# Side-chain swaps in a nanobody against a helix-turn-helix regulator

The target was a helix-turn-helix transcriptional regulator from Actinomycetes.

Target sequence: MADEEAPWTVVEVARRLGVTEATVRSYRWRGVLPPASYIGRTPVWDPSIIEEWIRSRPGRGAGGGPKRRG

Starting nanobody, numbered sequentially along its chain: QVQLQESGGGLVQAGGSLRLSCTTSGLTSSFYLVSWFRQAPGEEREFVGAIDLSTDETDYADSVKGRFTISRDNAKNTFYLQMNSLKTEDTAVYYCAATERGRGGYSGNIYYWGQGTQVTVSS

Predicted structure:
């Protein structure tokens, strides 16, 4: 009996992370978050993908980091 | 294998316009963003704007909204940063970057950077 979780918008991601929606948009556009999917023009994320990203983040070379290859 | 090369920088008068190019090679389907950043002397690298490779949606830092526009030409594998109404505060080295989703999609994105092009805005 698994619930089908609705995808999260910027609002739900912000609430989960404890940050503002503006911060979530910054994370998205800086390439910090996993790639979004879309419902129409609205970016959405699978909650399980966000939860895994939370567990694996800090120090992963997000936004402005050095080149992966020289 | 992945390469990004910026060009089009130079000296321009305040109020003027300049278009930067980012010519890319090796961007596979796992890439999802191309972004522009800039760095002024003694400052940290600052986000300027980005384009989503699947939707062509764009977004910009508040400091450049309404003045800067990102576009792409897929036939030339090139992304553009059109900079209008330039201010002396826009003086910086401009970098393009491409973002590849990491292994497993959740473990961290991988960033590839160009070498940068200097933009100098004189008053």
């Amino acid at each position: 009996m698994a619930d089908e979780e609705a995808p999260w918008t910027v609002v739900e991601v912000a609430r989960r992370l404890g940050v503002t929606e503006a911060t979530v948009r910054s994370y998205r556009w800086r390439g910090v978050l996993p790639p979004a999917s879309y419902i129409g023009r609205t970016p959405v994320w699978d909650p399980s993908i966000i939860e895994e990203w939370i567990r694996s983040r800090p120090g992963r070379g997000a936004g402005g980091g050095p080149k992966r290859r020289g | 294998q992945v390469q990004l090369q910026e060009s089009g920088g130079g000296l321009v008068q305040a109020g003027g316009s300049l278009r930067l190019s980012c010519t890319t090679s090796g961007l596979t389907s796992s890439f999802y963003l191309v972004s522009w950043f800039r760095q002024a002397p003694g400052e940290e690298r600052e986000f300027v704007g980005a384009i989503d490779l699947s939707t062509d949606e764009t977004d910009y830092a508040d400091s450049v909204k309404g003045r800067f526009t990102i576009s792409r030409d897929n036939a030339k594998n090139t992304f553009y940063l059109q900079m209008n109404s330039l201010k002396t505060e826009d003086t910086a080295v401009y970098y393009c970057a491409a973002t590849e989703r990491g292994r497993g999609g959740y473990s961290g994105n991988i960033y590839y950077w160009g070498q940068g092009t200097q933009v100098t805005v004189s008053s």

All structures here were computed models of the target with its binder, and every binding outcome was predicted from them rather than measured.

## Tyr32Trp, Asn109Val and Ile110Val

The first candidate combined Tyr32Trp in the binder's CDR1 loop with Asn109Val and Ile110Val in CDR3, and it scored below the starting design. The swaps enlarged a ring, removed an amide and shortened a hydrophobic side chain. Neither design could be placed reliably on the target, so contacts offered no explanation. The starting design remained the current lead.

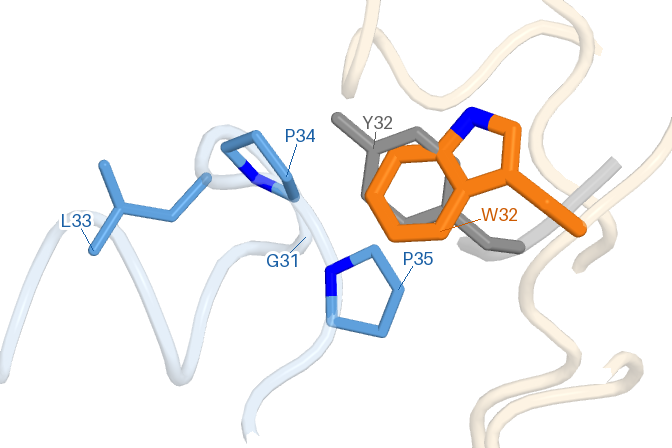
Tyr32Trp is shown with the old side chain in gray, the new one in orange, and target residues Gly31, Leu33, Pro34 and Pro35 in blue. In every panel, a dashed line is a polar contact in that particular model; the discussion ignores those that don't recur across predictions.

## Thr55Ile

Thr55Ile, in CDR2, was predicted to boost binding. The nanobody now took up a well-defined position, with Ile55 resting against the target's Tyr38. Isoleucine keeps threonine's branched shape but has no hydroxyl, which probably suited that aromatic neighbor. This candidate became the current lead.

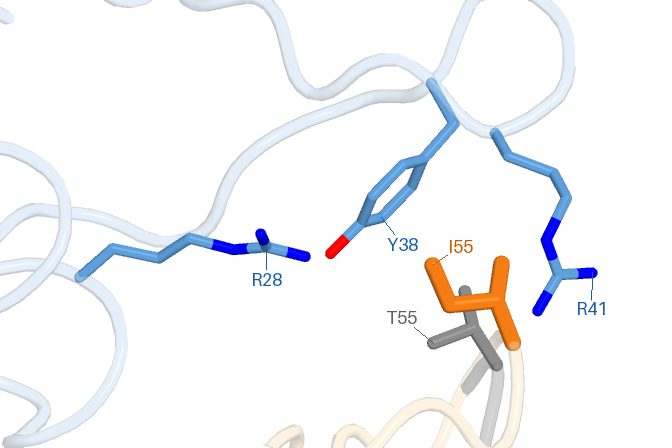
Thr55Ile is shown with the target's Arg28, Tyr38 and Arg41.

## Glu57Leu, Tyr106Asp and Tyr112Leu

With Glu57Leu in CDR2 and Tyr106Asp and Tyr112Leu in CDR3, the candidate scored far below the current lead. Glu57 had formed a salt bridge with target Arg41, Tyr106 had grazed target Ser56, and Tyr112 had leaned on target Arg69. Leucine cannot pair with a charge, a plausible cost, but no dependable complex emerged to show it. The swaps were dropped.

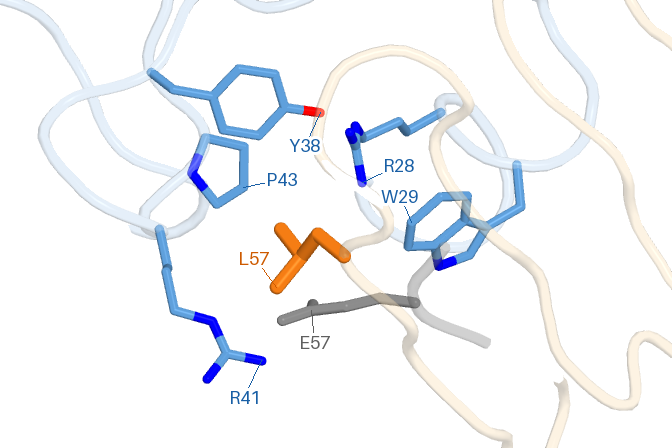
Glu57Leu appears with target residues Arg28, Trp29, Tyr38 and Arg41.

## Asp52Ala, Arg101Glu and Tyr106Leu

Asp52Ala in CDR2, joined by Arg101Glu and Tyr106Leu in CDR3, was predicted to diminish binding sharply. Asp52 had engaged three target residues, forming a salt bridge with Arg28, lying against Trp29 and hydrogen-bonding to Tyr38. Alanine can supply neither polar interaction. The other swaps reversed a charge beside target Pro35 and removed the ring near target Ser56. The candidate had no clear placement and was discarded.

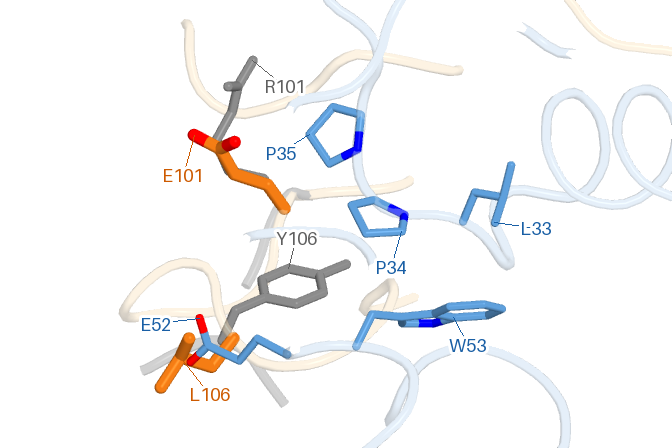
Tyr106Leu and Arg101Glu are overlaid on the earlier design's pose, with target Pro34, Pro35, Glu52 and Trp53.

## Asp59Val, Tyr106Val and Tyr111Asp

A candidate carrying Asp59Val in CDR2 plus Tyr106Val and Tyr111Asp in CDR3 scored far below the current lead, which stayed in place. Tyr111 had hydrogen-bonded to the target backbone at Arg30 and Gly31 and lain against its Gly31 and Pro66. Asp59 had met target Trp29, while Tyr106 had only brushed target Ser56. Aspartate probably lacked the reach to replace Tyr111, although the new complex was too uncertain to tell.

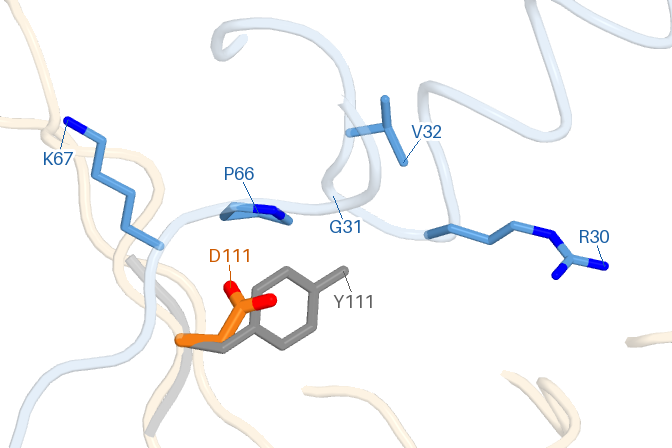
Tyr111Asp is superimposed on the earlier pose, with target Arg30, Gly31, Pro66 and Lys67.

## Tyr32Pro, Leu33Ile and Asp52Glu

Together, Tyr32Pro and Leu33Ile in CDR1 and Asp52Glu in CDR2 were predicted to diminish binding greatly. Tyr32 had hydrogen-bonded to the backbone of target Leu33 and rested on target Pro35, and proline offers neither a hydroxyl nor an aromatic ring. The binder's own Leu33 and Asp52 had both touched target Trp29, where even altered branching or an extra methylene may have fitted poorly. No trustworthy arrangement was found, and nothing was kept.

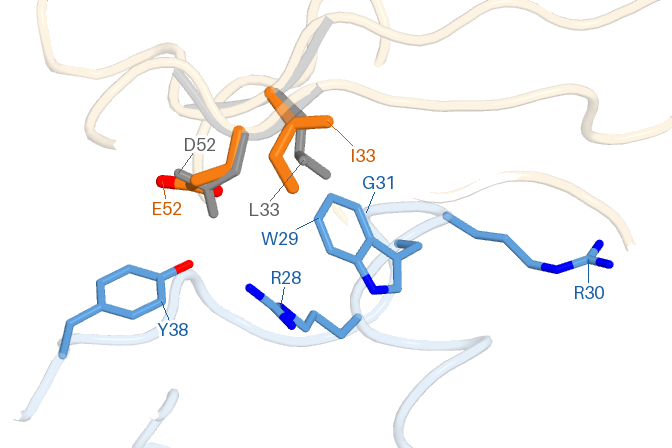
Asp52Glu and Leu33Ile are laid onto the earlier pose, with target Arg28, Trp29 and Tyr38.

## Thr58Val, Ser107Phe and Tyr111Asn

Thr58Val in CDR2, with Ser107Phe and Tyr111Asn in CDR3, scored below the current lead and was not retained. Ser107 had skimmed the target's Ser56 and Lys67, whereas Phe107 settled against its Ile49 and Trp53 and made a backbone hydrogen bond to its Ser56. Binder Asp52 also gained packing against target Tyr38, and position 58 stayed marginal. Asn111, however, held none of the tyrosine's contacts, a loss that may have outweighed the gains.

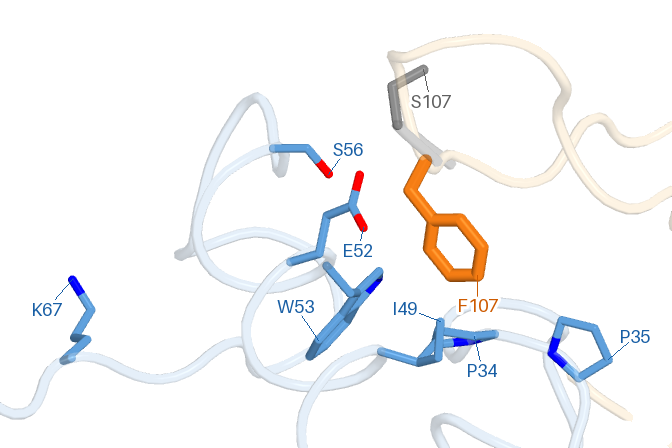
Ser107Phe is shown with target Ile49, Trp53, Ser56 and Lys67.

## Tyr32Phe, Ser54Arg and Glu57Asp

The combination of Tyr32Phe in CDR1 with Ser54Arg and Glu57Asp in CDR2 was predicted to boost binding greatly. Phe32 gave up the tyrosine's hydrogen bond but stayed against target Pro35. Arg54 lay along target Tyr38, which serine had hardly reached. Asp57 contacted target Trp29 in this model, in place of glutamate's salt bridge to target Arg41. Better packing may have repaid the lost polar contacts, though no single swap could be credited. All three passed into the current lead.

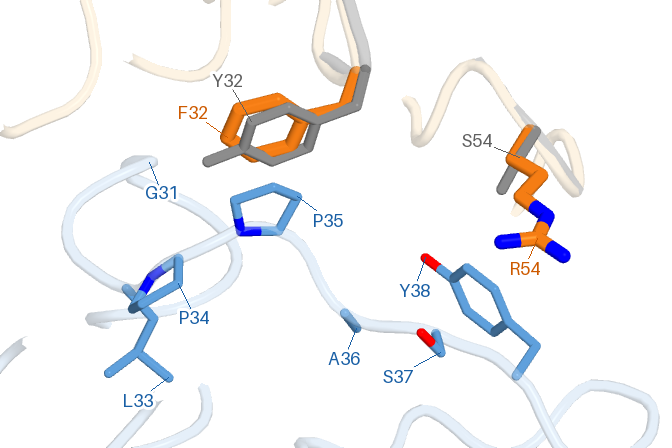
Tyr32Phe and Ser54Arg appear with target Leu33, Pro35, Ala36 and Tyr38.

## Phe32Val, Ala50Leu and Tyr112Asn

One swap in each loop, Phe32Val in CDR1, Ala50Leu in CDR2 and Tyr112Asn in CDR3, gave a candidate that scored far below the current lead. The rings that had met target Pro35 and Arg69 were gone, and leucine may have crowded target Trp29 where alanine had fitted. The candidate could not be positioned with confidence and was set aside.

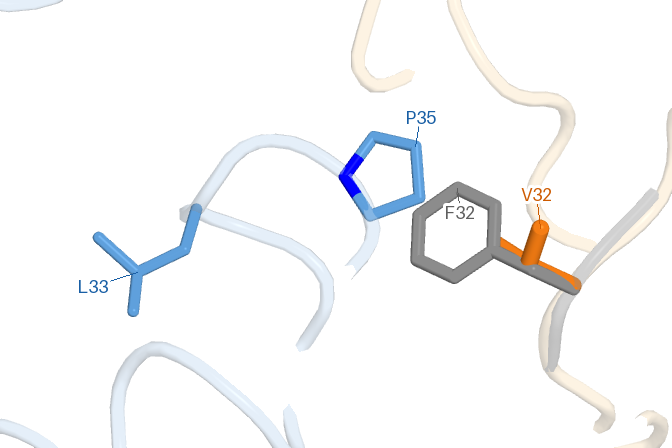
Phe32Val is overlaid on the earlier pose, with target Leu33 and Pro35.

## Gly108Pro and Tyr111His

The CDR3 pair Gly108Pro and Tyr111His scored above the current lead and was carried forward. Gly108 had made no lasting contact, while Pro108 lightly touched target Ser56 and Pro58. His111 stayed against target Gly31 but lost the tyrosine's contacts with the target's Arg30 backbone and Pro66. These contacts did not readily explain the gain. Proline restricts backbone motion, so a stiffer loop was one possibility.

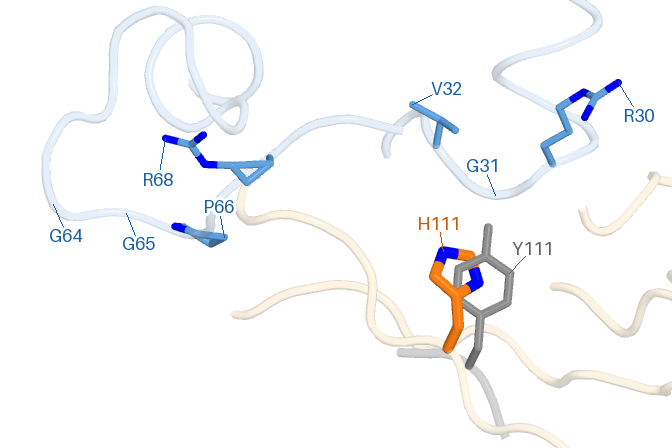
Tyr111His is shown with target Arg30, Gly31, Val32 and Pro66.

## Phe32Leu, Ala50Tyr and Thr58Ser

Phe32Leu in CDR1, alongside Ala50Tyr and Thr58Ser in CDR2, was predicted to diminish binding steeply, and the current lead stood. Phe32 had rested on target Pro35, Ala50 had sat against target Trp29, and Thr58 had just reached that tryptophan. The new complex was poorly defined. As before, losing the ring at binder position 32 coincided with adding bulk at 50, so their effects could not be separated.

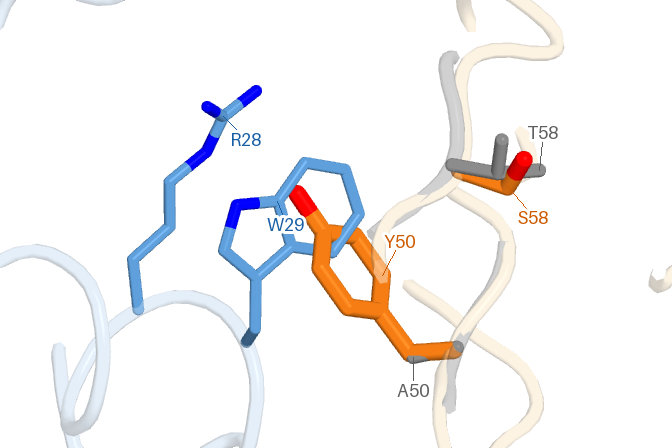
Ala50Tyr and Thr58Ser are placed on the earlier pose, with target Arg28 and Trp29.

## Leu33Met, Ile51Val and Thr99Lys

The candidate with Leu33Met in CDR1, Ile51Val in CDR2 and Thr99Lys in CDR3 scored far below the current lead and was dropped. Like their predecessors, Met33 pressed on target Trp29 and Val51 grazed it. Lys99 made fuller contact with target Gly31 than threonine had, but the nanobody shifted on the target. The longer side chains may have displaced it from a better fit.

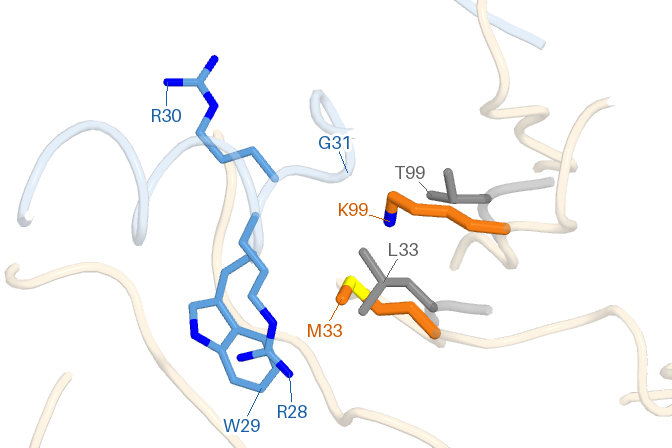
Leu33Met and Thr99Lys appear with target Arg28, Trp29, Arg30 and Gly31.

## Asp56Gly, Thr99Ile and Asn109Pro

Asp56Gly in CDR2, with Thr99Ile and Asn109Pro in CDR3, was predicted to boost binding. Asn109 had hydrogen-bonded to the target backbone at Gly31 and Leu33, whereas Pro109 nestled against the target's Gly31, Val32 and Leu33. Binder position 56 still lacked a steady contact, and 99 still only brushed target Gly31.

Elsewhere, Phe32 extended onto target Pro34, and Tyr106 and Pro108 packed against target Ser56, although Tyr106 lost its backbone hydrogen bond there. A snugger fit was a plausible reason for the result, and all three swaps joined the current lead.

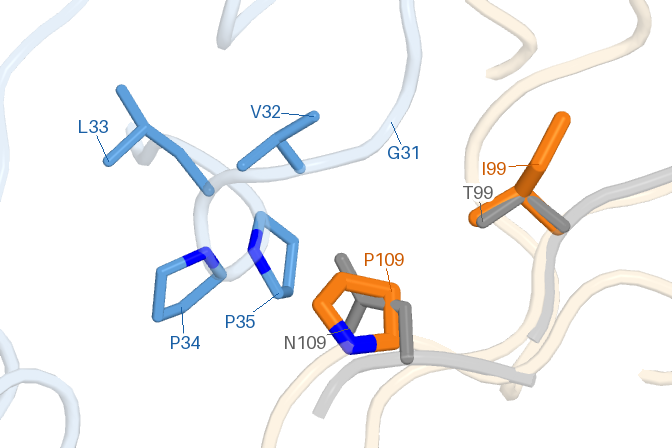
Asn109Pro and Thr99Ile are shown with the target stretch from Gly31 to Pro35.

## Asp52Val, Asp57Phe and Ser107Thr

Bearing Asp52Val and Asp57Phe in CDR2 and Ser107Thr in CDR3, the next candidate scored far below the current lead. In that lead, Asp52 paired with target Arg28 and Asp57 now paired with target Arg41, while Ser107 only skimmed target Trp53 and Ser56. Neither hydrophobic replacement could form a salt bridge, which probably mattered, though no reliable complex was obtained. The swaps were left behind.

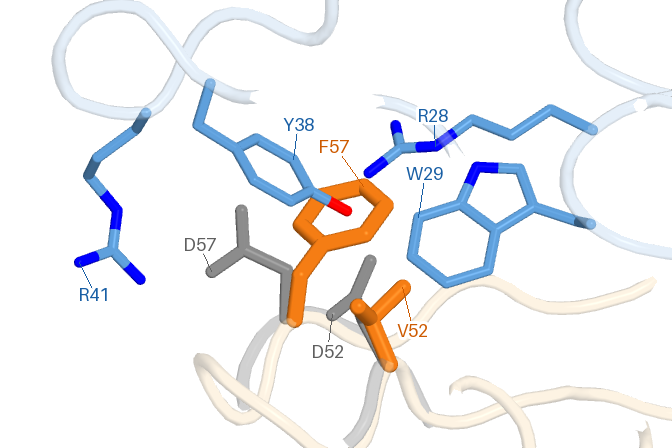
Asp52Val and Asp57Phe are superimposed on the earlier pose, with target Arg28, Trp29, Tyr38 and Arg41.

## Ile55Tyr and Asp57Gln

Two CDR2 swaps, Ile55Tyr and Asp57Gln, were predicted to diminish binding and were not kept. Tyr55 preserved the packing against target Tyr38. Gln57 traded the salt bridge with target Arg41 for a hydrogen bond to target Arg28 and contact with Tyr38, and binder Ser35 gained a hydrogen bond to the backbone of target Trp29. These additions may not have made up for the missing charge, though the larger ring at 55 could also have contributed.

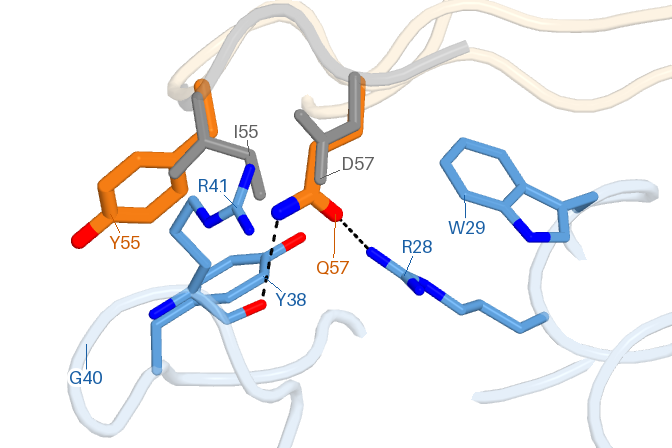
Asp57Gln and Ile55Tyr appear with target Arg28, Trp29, Tyr38 and Arg41.

## Ile51Leu

On its own, Ile51Leu in CDR2 scored about level with the current lead. Both isomers made only glancing contact with target Trp29, which suggested that branching mattered little here. Isoleucine was retained.

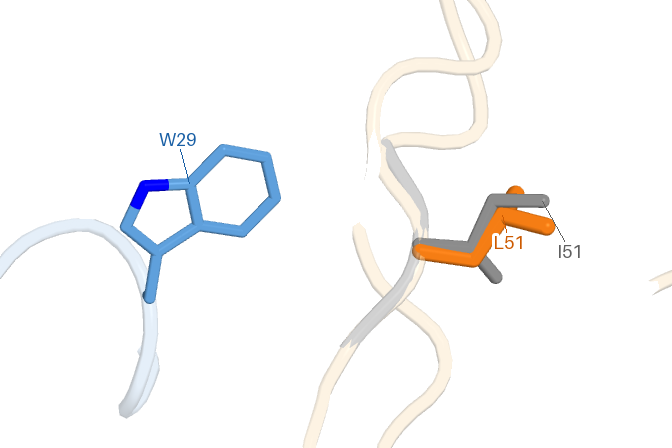
Ile51Leu is shown with target Trp29.

## Phe32Arg, Gly105Ser and Ser107Asp

Phe32Arg in CDR1, with Gly105Ser and Ser107Asp in CDR3, was predicted to diminish binding severely. Arg32 kept contact with target Pro35 but lost Pro34. Gly105 had brushed both prolines and target Ile49, while Ser105 reached only Ile49. Asp107 lost serine's light contacts with target Trp53 and Ser56, and binder Tyr106 and Pro108 no longer packed against Ser56. Although Ile99 gained packing against target Gly31, the more polar side chains seemed ill suited to this largely nonpolar patch. The current lead was unchanged.

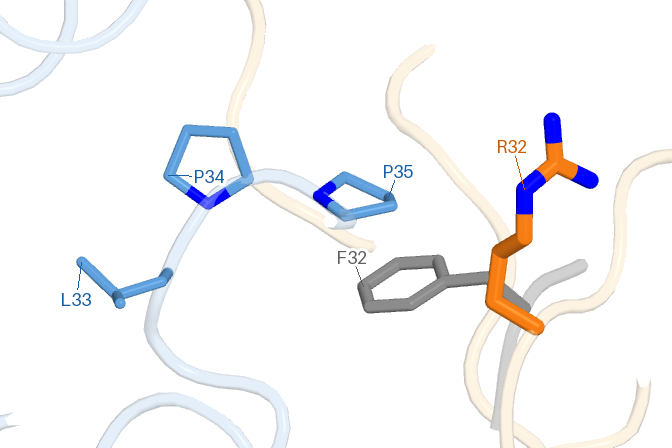
Phe32Arg is shown with target Leu33, Pro34 and Pro35.

## The final design

The best design overall scored far above the starting nanobody. It carried Tyr32Phe, Ser54Arg, Thr55Ile, Asp56Gly, Glu57Asp, Thr99Ile, Gly108Pro, Asn109Pro and Tyr111His.

Final sequence: QVQLQESGGGLVQAGGSLRLSCTTSGLTSSFFLVSWFRQAPGEEREFVGAIDLRIGDTDYADSVKGRFTISRDNAKNTFYLQMNSLKTEDTAVYYCAAIERGRGGYSPPIHYWGQGTQVTVSS

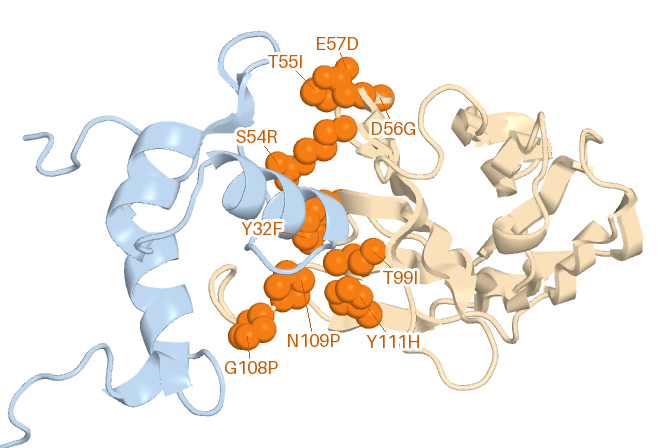
The whole final complex is shown with the target in pale blue, the binder in pale orange, and side chains that differ from the start as orange spheres.

## What this target wants from a binder

The predictions favored a close fit around target Trp29, supplied by the binder's Leu33, Ala50, Asp52, Asp59 and framework Phe47. They also favored aspartates at binder positions 52 and 57, facing target Arg28 and Arg41. Target Tyr38 suited side chains with ample hydrocarbon surface: Ile55, the only gain isolated by a single swap, and Arg54, which also hydrogen-bonded to the backbone of target Ala36.

Along the target's Gly31 to Pro35 loop, the preferred binder residues were mostly rings. Phe32 lay on both prolines, with Arg101 also against Pro35. Pro109 covered the start of the loop, and His111 both touched Gly31 and hydrogen-bonded to its backbone in the final model. Binder Tyr106 and Pro108 met the target helix at Ser56, with the tyrosine also reaching its Ile49 and Glu52.

The predictions disfavored candidates that removed the binder's acid at 52 or 57, added bulk at 50, placed lysine at 99, or lost the aromatic ring at 32, 106 or 111. Those swaps always came with others, so each warning is an inference. New contacts alone did not ensure better predicted binding, and the favored designs added packing while keeping these acids and rings in place.